Designing a nanobody against the lactose-specific IIa component of the Bacillota PTS system

Target sequence: MEGLELICFEIISSVGMARSLYIEAIQEAKVGNFEQAQELIKQGDESFTEGHHSHAKLIQQEAGGEATQMTLLLTHAEDQLMSAEAFKILSQEFMDLYKEIKK

Starting nanobody, numbered sequentially along the chain: QVQLVESGGRLVQTGGSLRLSCAASGDYRSDILWGWFRQAPGKEREFVAAIIEEDGITYYADSVAGRFTISRDNAKNTVALQMNSLKPEDTAIYYCAATLESPSFWIKLYWGQGTQVTVSS

Structure prediction before any mutation:
Amino acid sequence: MEGLELICFEIISSVGMARSLYIEAIQEAKVGNFEQAQELIKQGDESFTEGHHSHAKLIQQEAGGEATQMTLLLTHAEDQLMSAEAFKILSQEFMDLYKEIKK
Amino acid sequence: QVQLVESGGRLVQTGGSLRLSCAASGDYRSDILWGWFRQAPGKEREFVAAIIEEDGITYYADSVAGRFTISRDNAKNTVALQMNSLKPEDTAIYYCAATLESPSFWIKLYWGQGTQVTVSS
């Protein structure tokens, strides 16, 4: 069973990657490179899914009976997951917006 | 590509001290999180220590608290693990881990290849 801290490292890394990909996708869409932007969003979704799989390990561990101790490391992992989810949504919205602008 | 390179692992006596170092080779834009993990023969990899770049807060496993200190040297882009009062139970391969942002804004978790620490009685 993976320890809490290793799971936090995995979450921070995979959702951090997802967030970075979504931000880069917005930049590609901004200059009209929509095919590249879509590929970056796809890669972002893959990394985001990895982050959610790691996060699910915490839920499974609590179901096994041991309460998760809230630490600043865990809080940081949770806030990075939320940040990545926001950019997941925004990257699609910006993609749609730039396509509309450049018609 | 970024690689983590550990150094400093060796054979030491019980009660001794050892300093491990980890450096990221290659270009990266920023660091986010550093940590040390260890794996003894026949055991699962366990957490040792971590440092969060943003606020410098450190965390330690209960088994090493008060004996080990993680620190970061921003000028050298390295992370160190100072290990004091070493016990035979500290014998393990020590792995550096880091979450780093590449120049292309890609964020990944990197692992070193490990450095062997052996504590003899």
């Amino acid at each position: 069973m993976e320890g809490l801290e290793l799971i936090c490292f995995e979450i921070i890394s995979s959702v951090g990657m997802a967030r970075s990909l979504y931000i880069e996708a917005i930049q590609e869409a901004k200059v009209g490179n929509f095919e590249q932007a879509q590929e970056l969003i796809k890669q972002g979704d893959e990394s985001f899914t990895e982050g959610h799989h790691s996060h699910a390990k915490l839920i499974q561990q609590e179901a096994g009976g041991e309460a998760t101790q809230m630490t600043l490391l865990l809080t940081h992992a949770e806030d990075q997951l939320m940040s990545a989810e926001a950019f997941k949504i925004l990257s699609q919205e910006f993609m749609d917006l730039y396509k509309e602008i450049k018609k | 590509q970024v690689q983590l390179v550990e150094s400093g692992g060796r054979l030491v006596q019980t009660g001794g001290s050892l300093r491990l170092s980890c450096a990221a080779s290659g270009d990266y834009r920023s660091d986010i999180l550093w940590g040390w993990f260890r794996q003894a023969p026949g055991k699962e990899r366990e957490f040792v220590a971590a440092i969060i770049e943003e606020d410098g807060i450190t965390y330690y496993a209960d088994s090493v608290a008060g004996r080990f200190t993680i620190s970061r040297d921003n000028a050298k882009n390295t992370v160190a693990l100072q290990m004091n009062s070493l016990k035979p139970e500290d014998t393990a391969i020590y792995y550096c881990a880091a979450t780093l942002e590449s120049p292309s804004f890609w964020i990944k978790l990197y692992w070193g290849q490990g450095t062997q620490v052996t504590v003899s009685s």

All structures and outcomes here were computed, not measured.

The first round put Glu54→Arg and Leu109→Gly into the binder, and predicted affinity fell. Glu54 in CDR2 had only grazed target His76, whereas Leu109 in CDR3 had packed on target Phe9. The variant could not be placed reliably. Stripping a hydrophobic side chain from that ring was a plausible cause, though the charge reversal may have contributed.

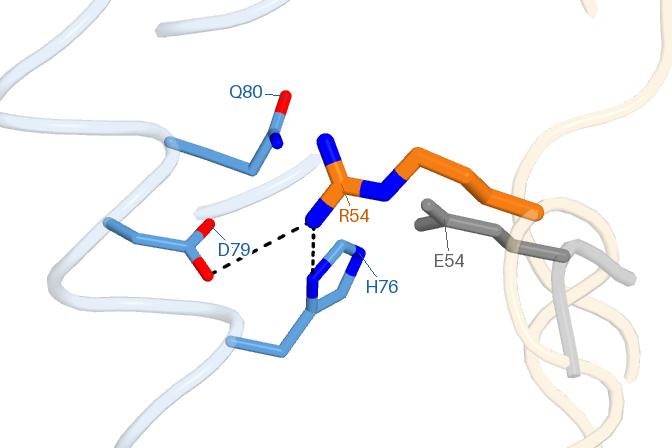
Glu54→Arg near target His76, Asp79 and Gln80, with the old side chain gray, the new one orange and target residues blue. Dashes in these pictures mark polar contacts in a single prediction; some don't hold up in repeat predictions, and the text doesn't count them.

Modelling of Ile32→Glu with Ile107→Val placed the pair above the parent. In CDR1, Ile32 had brushed target Ile12 and His76, while glutamate packed on that histidine and hydrogen-bonded to it. In CDR3, Ile107 had rested on target Gly16, and the shorter valine also met Ser13 and Met17, perhaps by sitting closer to the helix. Binder Trp106 lost contact with target Leu21. Both mutations were carried forward.

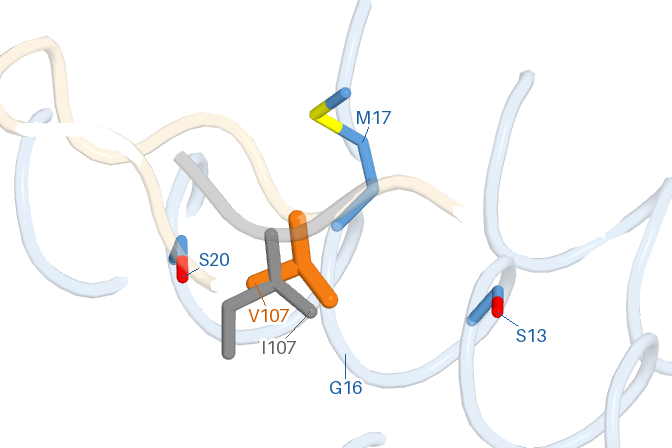
Ile107→Val beside target Ser13, Gly16, Met17 and Ser20.

With Trp34→Met and Trp106→Pro, the predicted complex weakened. Either side chain at CDR1 position 34 only skimmed target Phe9. In CDR3, proline gave up the tryptophan's packing on target Met17, and binder Thr99 lost target Ile12. Proline's constrained backbone may have distorted the loop, or the change at 34 may have disturbed the nanobody's core.

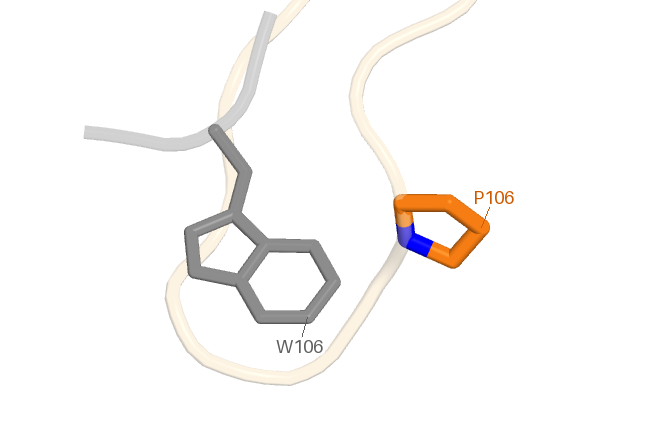
Trp106→Pro, with the old binder laid onto the new pose and no target residue close enough to draw.

In the Ala97→Ser, Leu109→Ile variant, predicted recognition was far poorer. Both original CDR3 residues had packed on target Phe9, and no dependable pose remained. Serine brought a hydroxyl to a nonpolar contact and isoleucine branches nearer the backbone than leucine, so either might have spoiled a close fit.

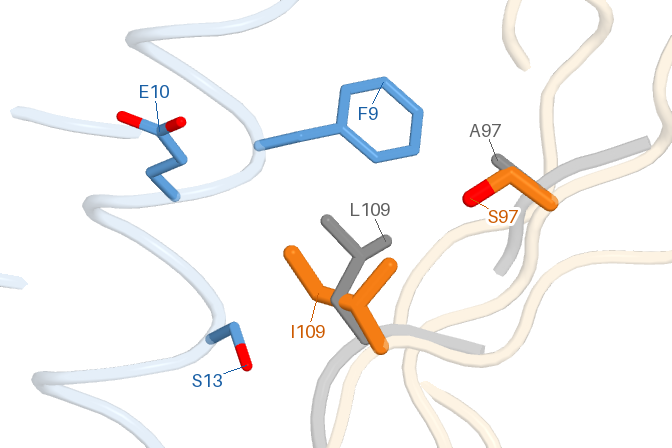
Leu109→Ile and Ala97→Ser near target Phe9, Glu10 and Ser13.

When Leu109→Glu went in alone, predicted affinity fell sharply. Leucine's packing on target Phe9 gave way to an uncertain pose. A carboxylate is a poor partner for an aromatic face, and target Glu10 lay nearby. Together with the glycine and isoleucine variants, this suggested that the site needed both leucine's hydrophobicity and its shape.

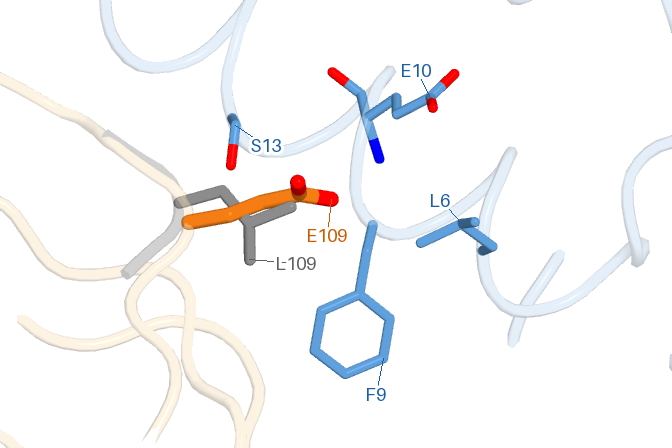
Leu109→Glu among target Leu6, Phe9, Glu10 and Ser13.

Gly35→Met with Ile52→Ser was computed to rank far below the parent. Gly35 in CDR1 had lain just within reach of target Phe9, and Ile52 in CDR2 had packed on target His76. The variant found no convincing position. Methionine may have crowded the phenylalanine while serine removed useful nonpolar surface.

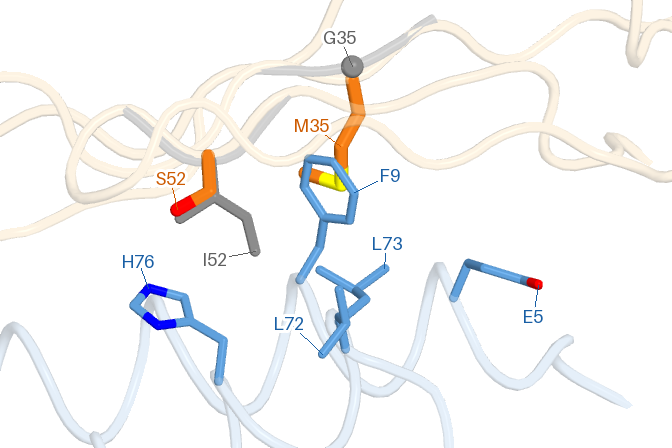
Gly35→Met and Ile52→Ser near target Phe9, Leu73 and His76, with the variant laid onto the parent's pose.

After Leu33→Ala and Tyr59→Ile, the modelled complex weakened. Leu33 in CDR1 had bridged target Phe9 and Leu73, but alanine reached only Phe9. In CDR2, Tyr59 had packed on target Glu5 and Thr71, and isoleucine settled on Leu72 and Leu73 instead. That new hydrophobic packing apparently did not repay what was lost.

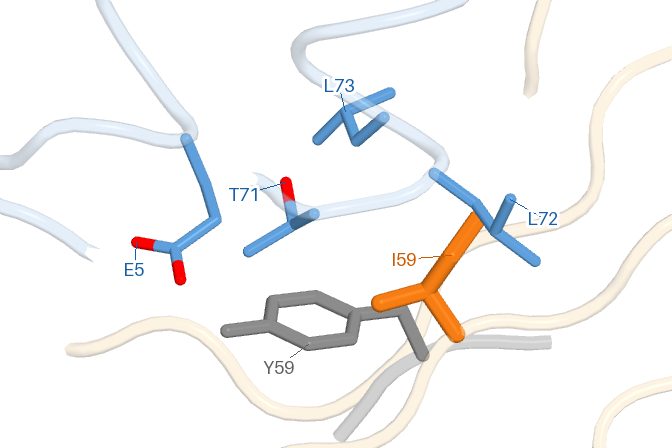
Tyr59→Ile beside target Glu5, Thr71, Leu72 and Leu73.

In the variant carrying Gly35→Trp and Val107→Phe, predicted recognition was much poorer, and the pose was unreliable. Gly35 had been at the edge of target Phe9, and Val107 had nestled against target Ser13, Gly16 and Met17. Glycine on a helix lets a partner approach closely, so neither site was likely to have room for a large ring.

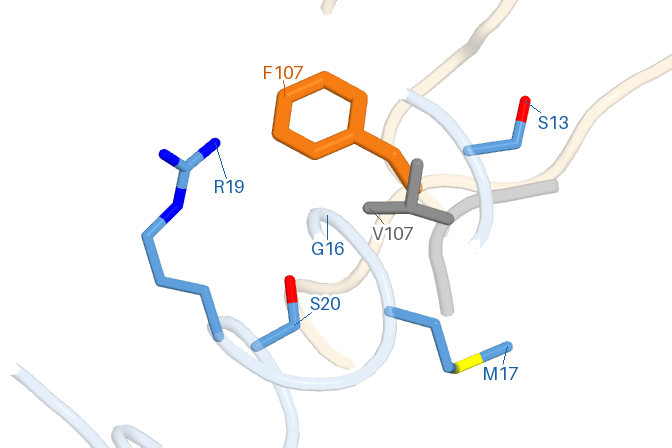
Val107→Phe near target Ser13, Gly16, Met17 and Ser20, with the variant laid onto the parent's pose.

Putting Leu33→Trp and Glu54→Thr into the binder lowered predicted affinity greatly and left its placement unresolved. Glu54 had held no lasting contact in the parent, so suspicion fell mainly on tryptophan, which was probably too bulky for leucine's place against target Phe9 and Leu73.

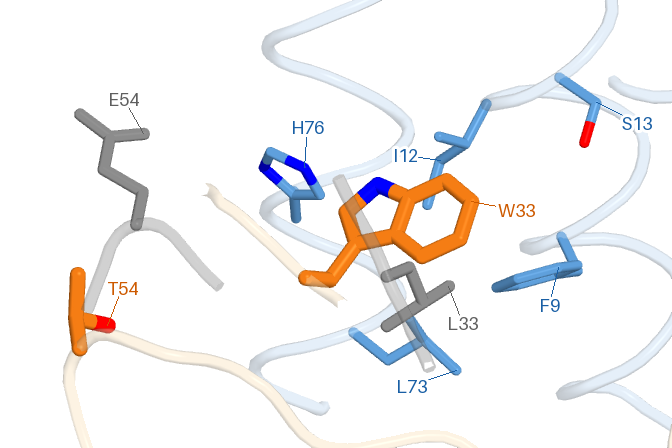
Leu33→Trp and Glu54→Thr, with target Phe9, Ile12, Leu73 and His76.

The prediction for Leu33→Met with Lys108→His placed it below the parent. Leu33 had packed on target Phe9 and Leu73, and Lys108 in CDR3 on target Met17, but the variant gave no trustworthy pose. Flexible methionine may have fitted less snugly, or histidine may have failed to replace lysine's long aliphatic stem.

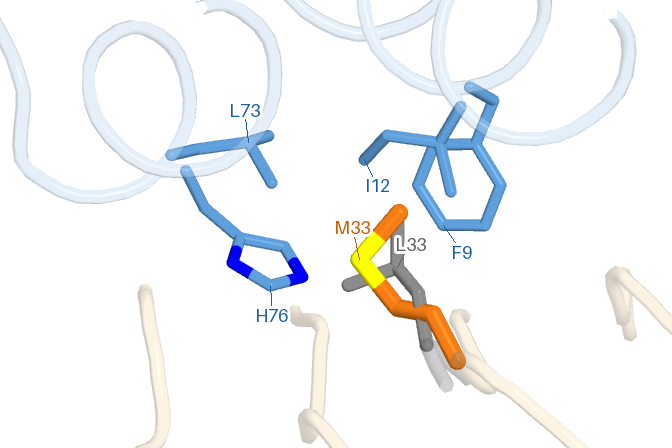
Leu33→Met among target Phe9, Ile12, Leu73 and His76.

With Ala50→Ser and Tyr59→Phe, both in CDR2, the computed complex weakened and its arrangement became uncertain. Ala50 had packed on target Phe9, and Tyr59 on target Glu5 and Thr71. The pair added a hydroxyl beside a hydrophobic ring and removed one near polar residues, and either could have been costly.

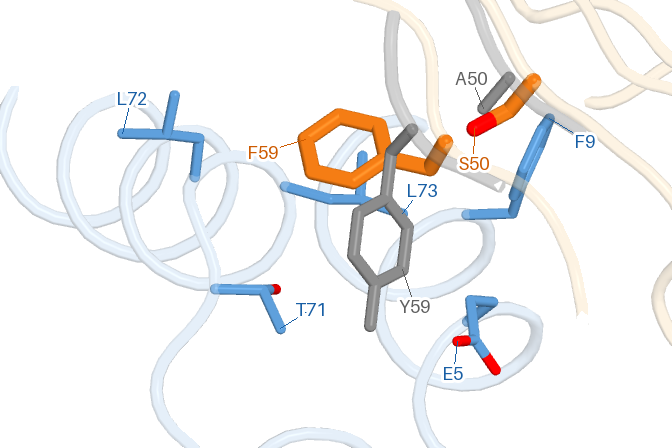
Tyr59→Phe and Ala50→Ser near target Glu5, Phe9 and Thr71.

In the Leu33→Pro, Gly35→Glu variant, modelled recognition was far poorer, with no settled pose. Leu33 had covered target Phe9 and Leu73, with Gly35 just meeting Phe9. Proline could have bent the binder's strand, while glutamate brought bulk and charge to a nonpolar spot.

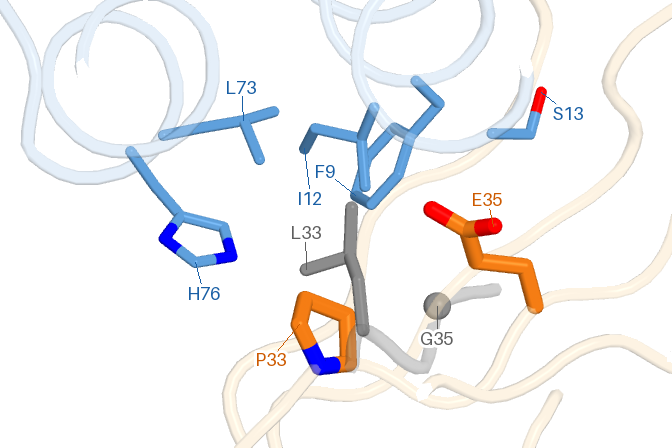
Leu33→Pro and Gly35→Glu near target Phe9, Ile12 and Leu73.

When Gly35→Tyr and Val107→Ala were introduced, predicted affinity dropped steeply and the binder could not be positioned with confidence. Alanine offered less than valine to target Ser13, Gly16 and Met17. Every replacement for Gly35 had now accompanied a large loss, suggesting little space beside target Phe9, although none was tested alone.

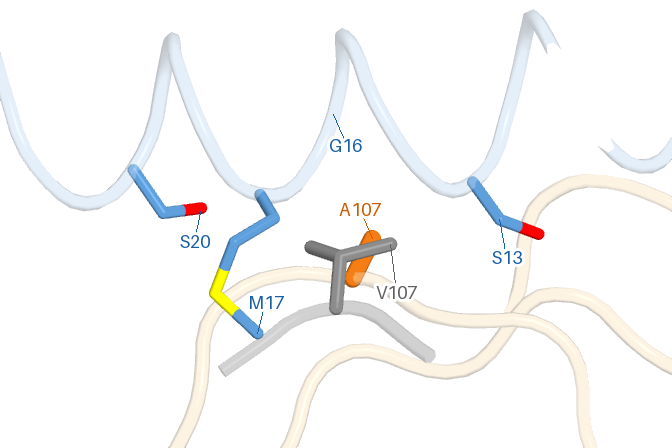
Val107→Ala near target Ser13, Gly16 and Met17, with the variant laid onto the parent's pose.

Modelling of the reversion Glu32→Ile placed it about level with the parent, which was retained. The hydrogen bond and packing with target His76 disappeared, and isoleucine merely brushed target Ile12. Elsewhere, binder Glu44 gained a hydrogen bond to the backbone of target Met1, and binder Thr99 lost Ile12. The His76 bond thus seemed dispensable, pointing to Val107 as the likelier source of the second round's gain.

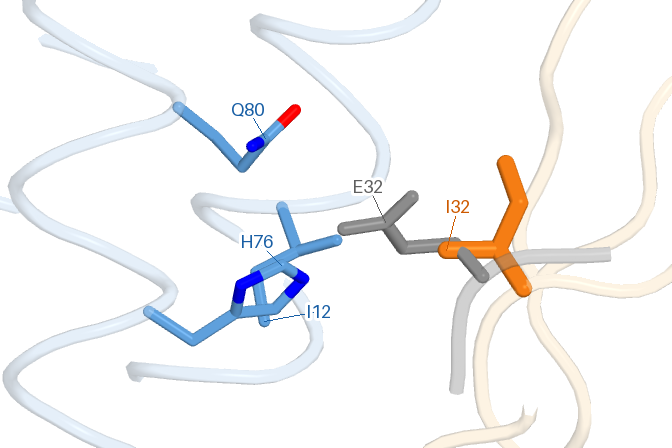
Glu32→Ile near target Ile12, His76 and Gln80.

Owing to Glu32→Thr and Leu33→Phe, the predicted complex weakened greatly, leaving no credible pose. Glu32 had bonded to target His76, and Leu33 had packed on target Phe9 and Leu73. Since position 32 had just tolerated a change, phenylalanine was the likelier cause, its rigid ring perhaps unable to fit where leucine had.

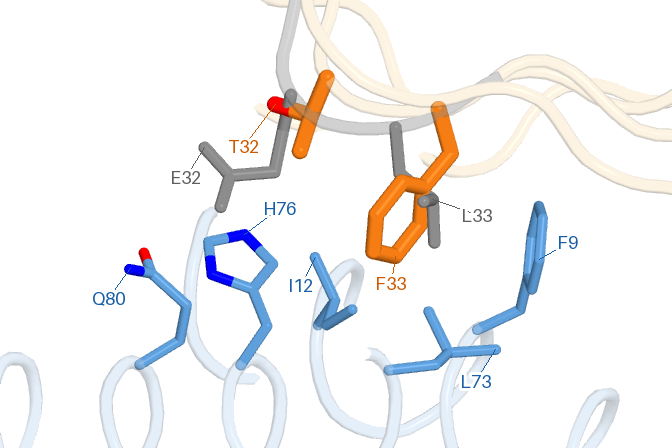
Leu33→Phe and Glu32→Thr near target Phe9, Leu73 and His76.

In the Phe105→Gly, Trp106→Ala variant, predicted recognition was better. CDR3 position 105 kept its hydrogen bond to target Ser20, which used the binder's backbone and needed no side chain. Alanine still packed on target Met17, as tryptophan had and proline had not. These unchanged contacts did not explain the gain, though shedding two rings may have let the loop settle. Both mutations were kept.

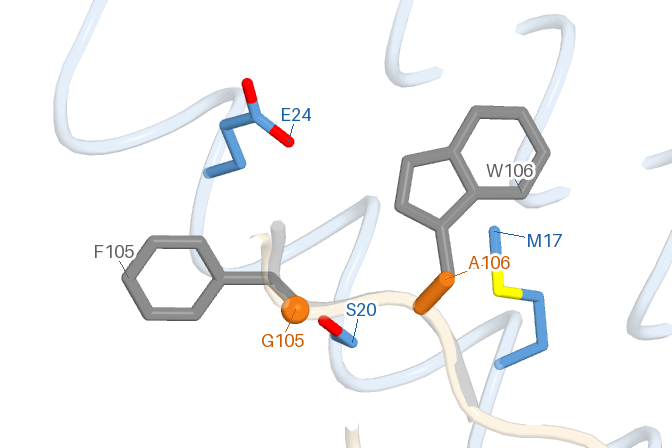
Phe105→Gly and Trp106→Ala near target Met17, Ser20 and Glu24.

When Thr99→Val went into CDR3, predicted affinity rose. Threonine had packed on target Ile12 and Ser13 and hydrogen-bonded to the serine. Valine, nearly the same shape with a methyl in place of the hydroxyl, kept the packing without the bond. A nonpolar group apparently suited the site better, perhaps because burying it cost less. This variant became the parent.

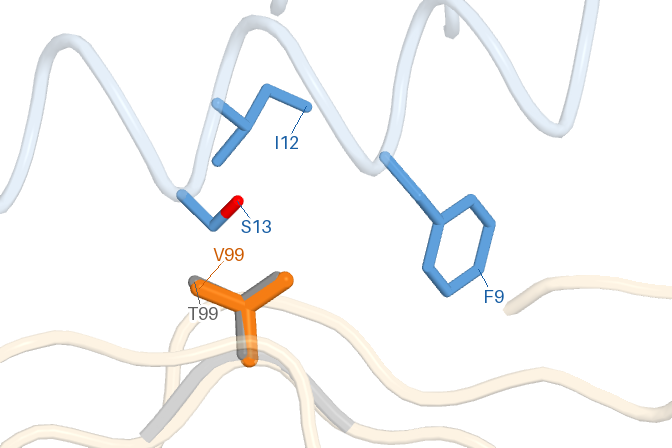
Thr99→Val beside target Phe9, Ile12 and Ser13.

Leu100→Ile was computed to rank about level with the parent and was not adopted. Neither side chain at this CDR3 position held a consistent target contact, which fitted the neutral result, although binder Ile52 lost its packing on target Leu73.

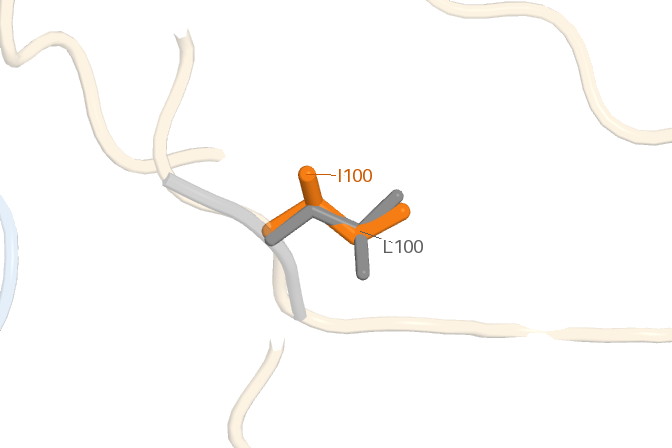
Leu100→Ile, with no target residue close enough to draw.

The best design carried Ile32→Glu, Thr99→Val, Phe105→Gly, Trp106→Ala and Ile107→Val. It was predicted to be far better than the start, with moderate confidence in its interface.

Final sequence: QVQLVESGGRLVQTGGSLRLSCAASGDYRSDELWGWFRQAPGKEREFVAAIIEEDGITYYADSVAGRFTISRDNAKNTVALQMNSLKPEDTAIYYCAAVLESPSGAVKLYWGQGTQVTVSS

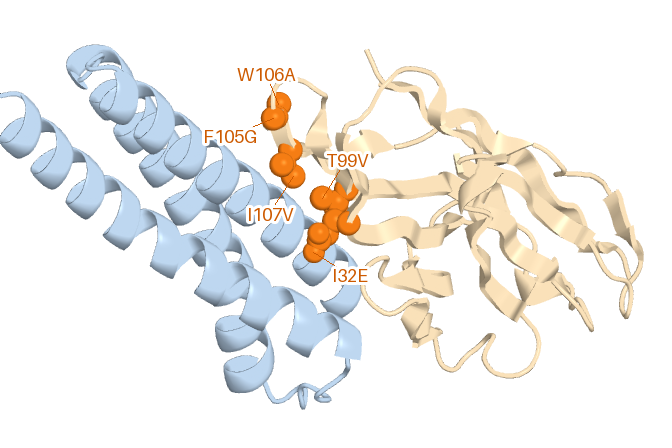
The whole final complex, with the target pale blue, the binder pale orange and side chains that differ from the start as orange spheres.

The predictions favored a close, nonpolar enclosure of the target's Phe9, formed by binder Leu33, Phe37, Ala50, Ala97 and Leu109, with Gly35 leaving room. Around it, the binder's framework residues Phe37 and Trp111 covered target Leu6, and Phe47 met target Glu5. Binder Ile52 and Ile57 covered target Leu73 and Leu72, while Tyr59 packed on target Thr71 and hydrogen-bonded to Glu5.

Along the target helix from Ile12 to Ser20, the predictions favored compact binder residues: valine at 99 and 107, alanine at 106, and glycine at 105, whose backbone supplied the hydrogen bond. Position 32 accepted glutamate or isoleucine, and position 100 leucine or isoleucine. The changes to avoid, though mostly tested in pairs, were any side chain at 35, replacements for Leu33, Tyr59 or Leu109, polar or charged groups against target Phe9, proline at 106, and a ring or alanine at 107.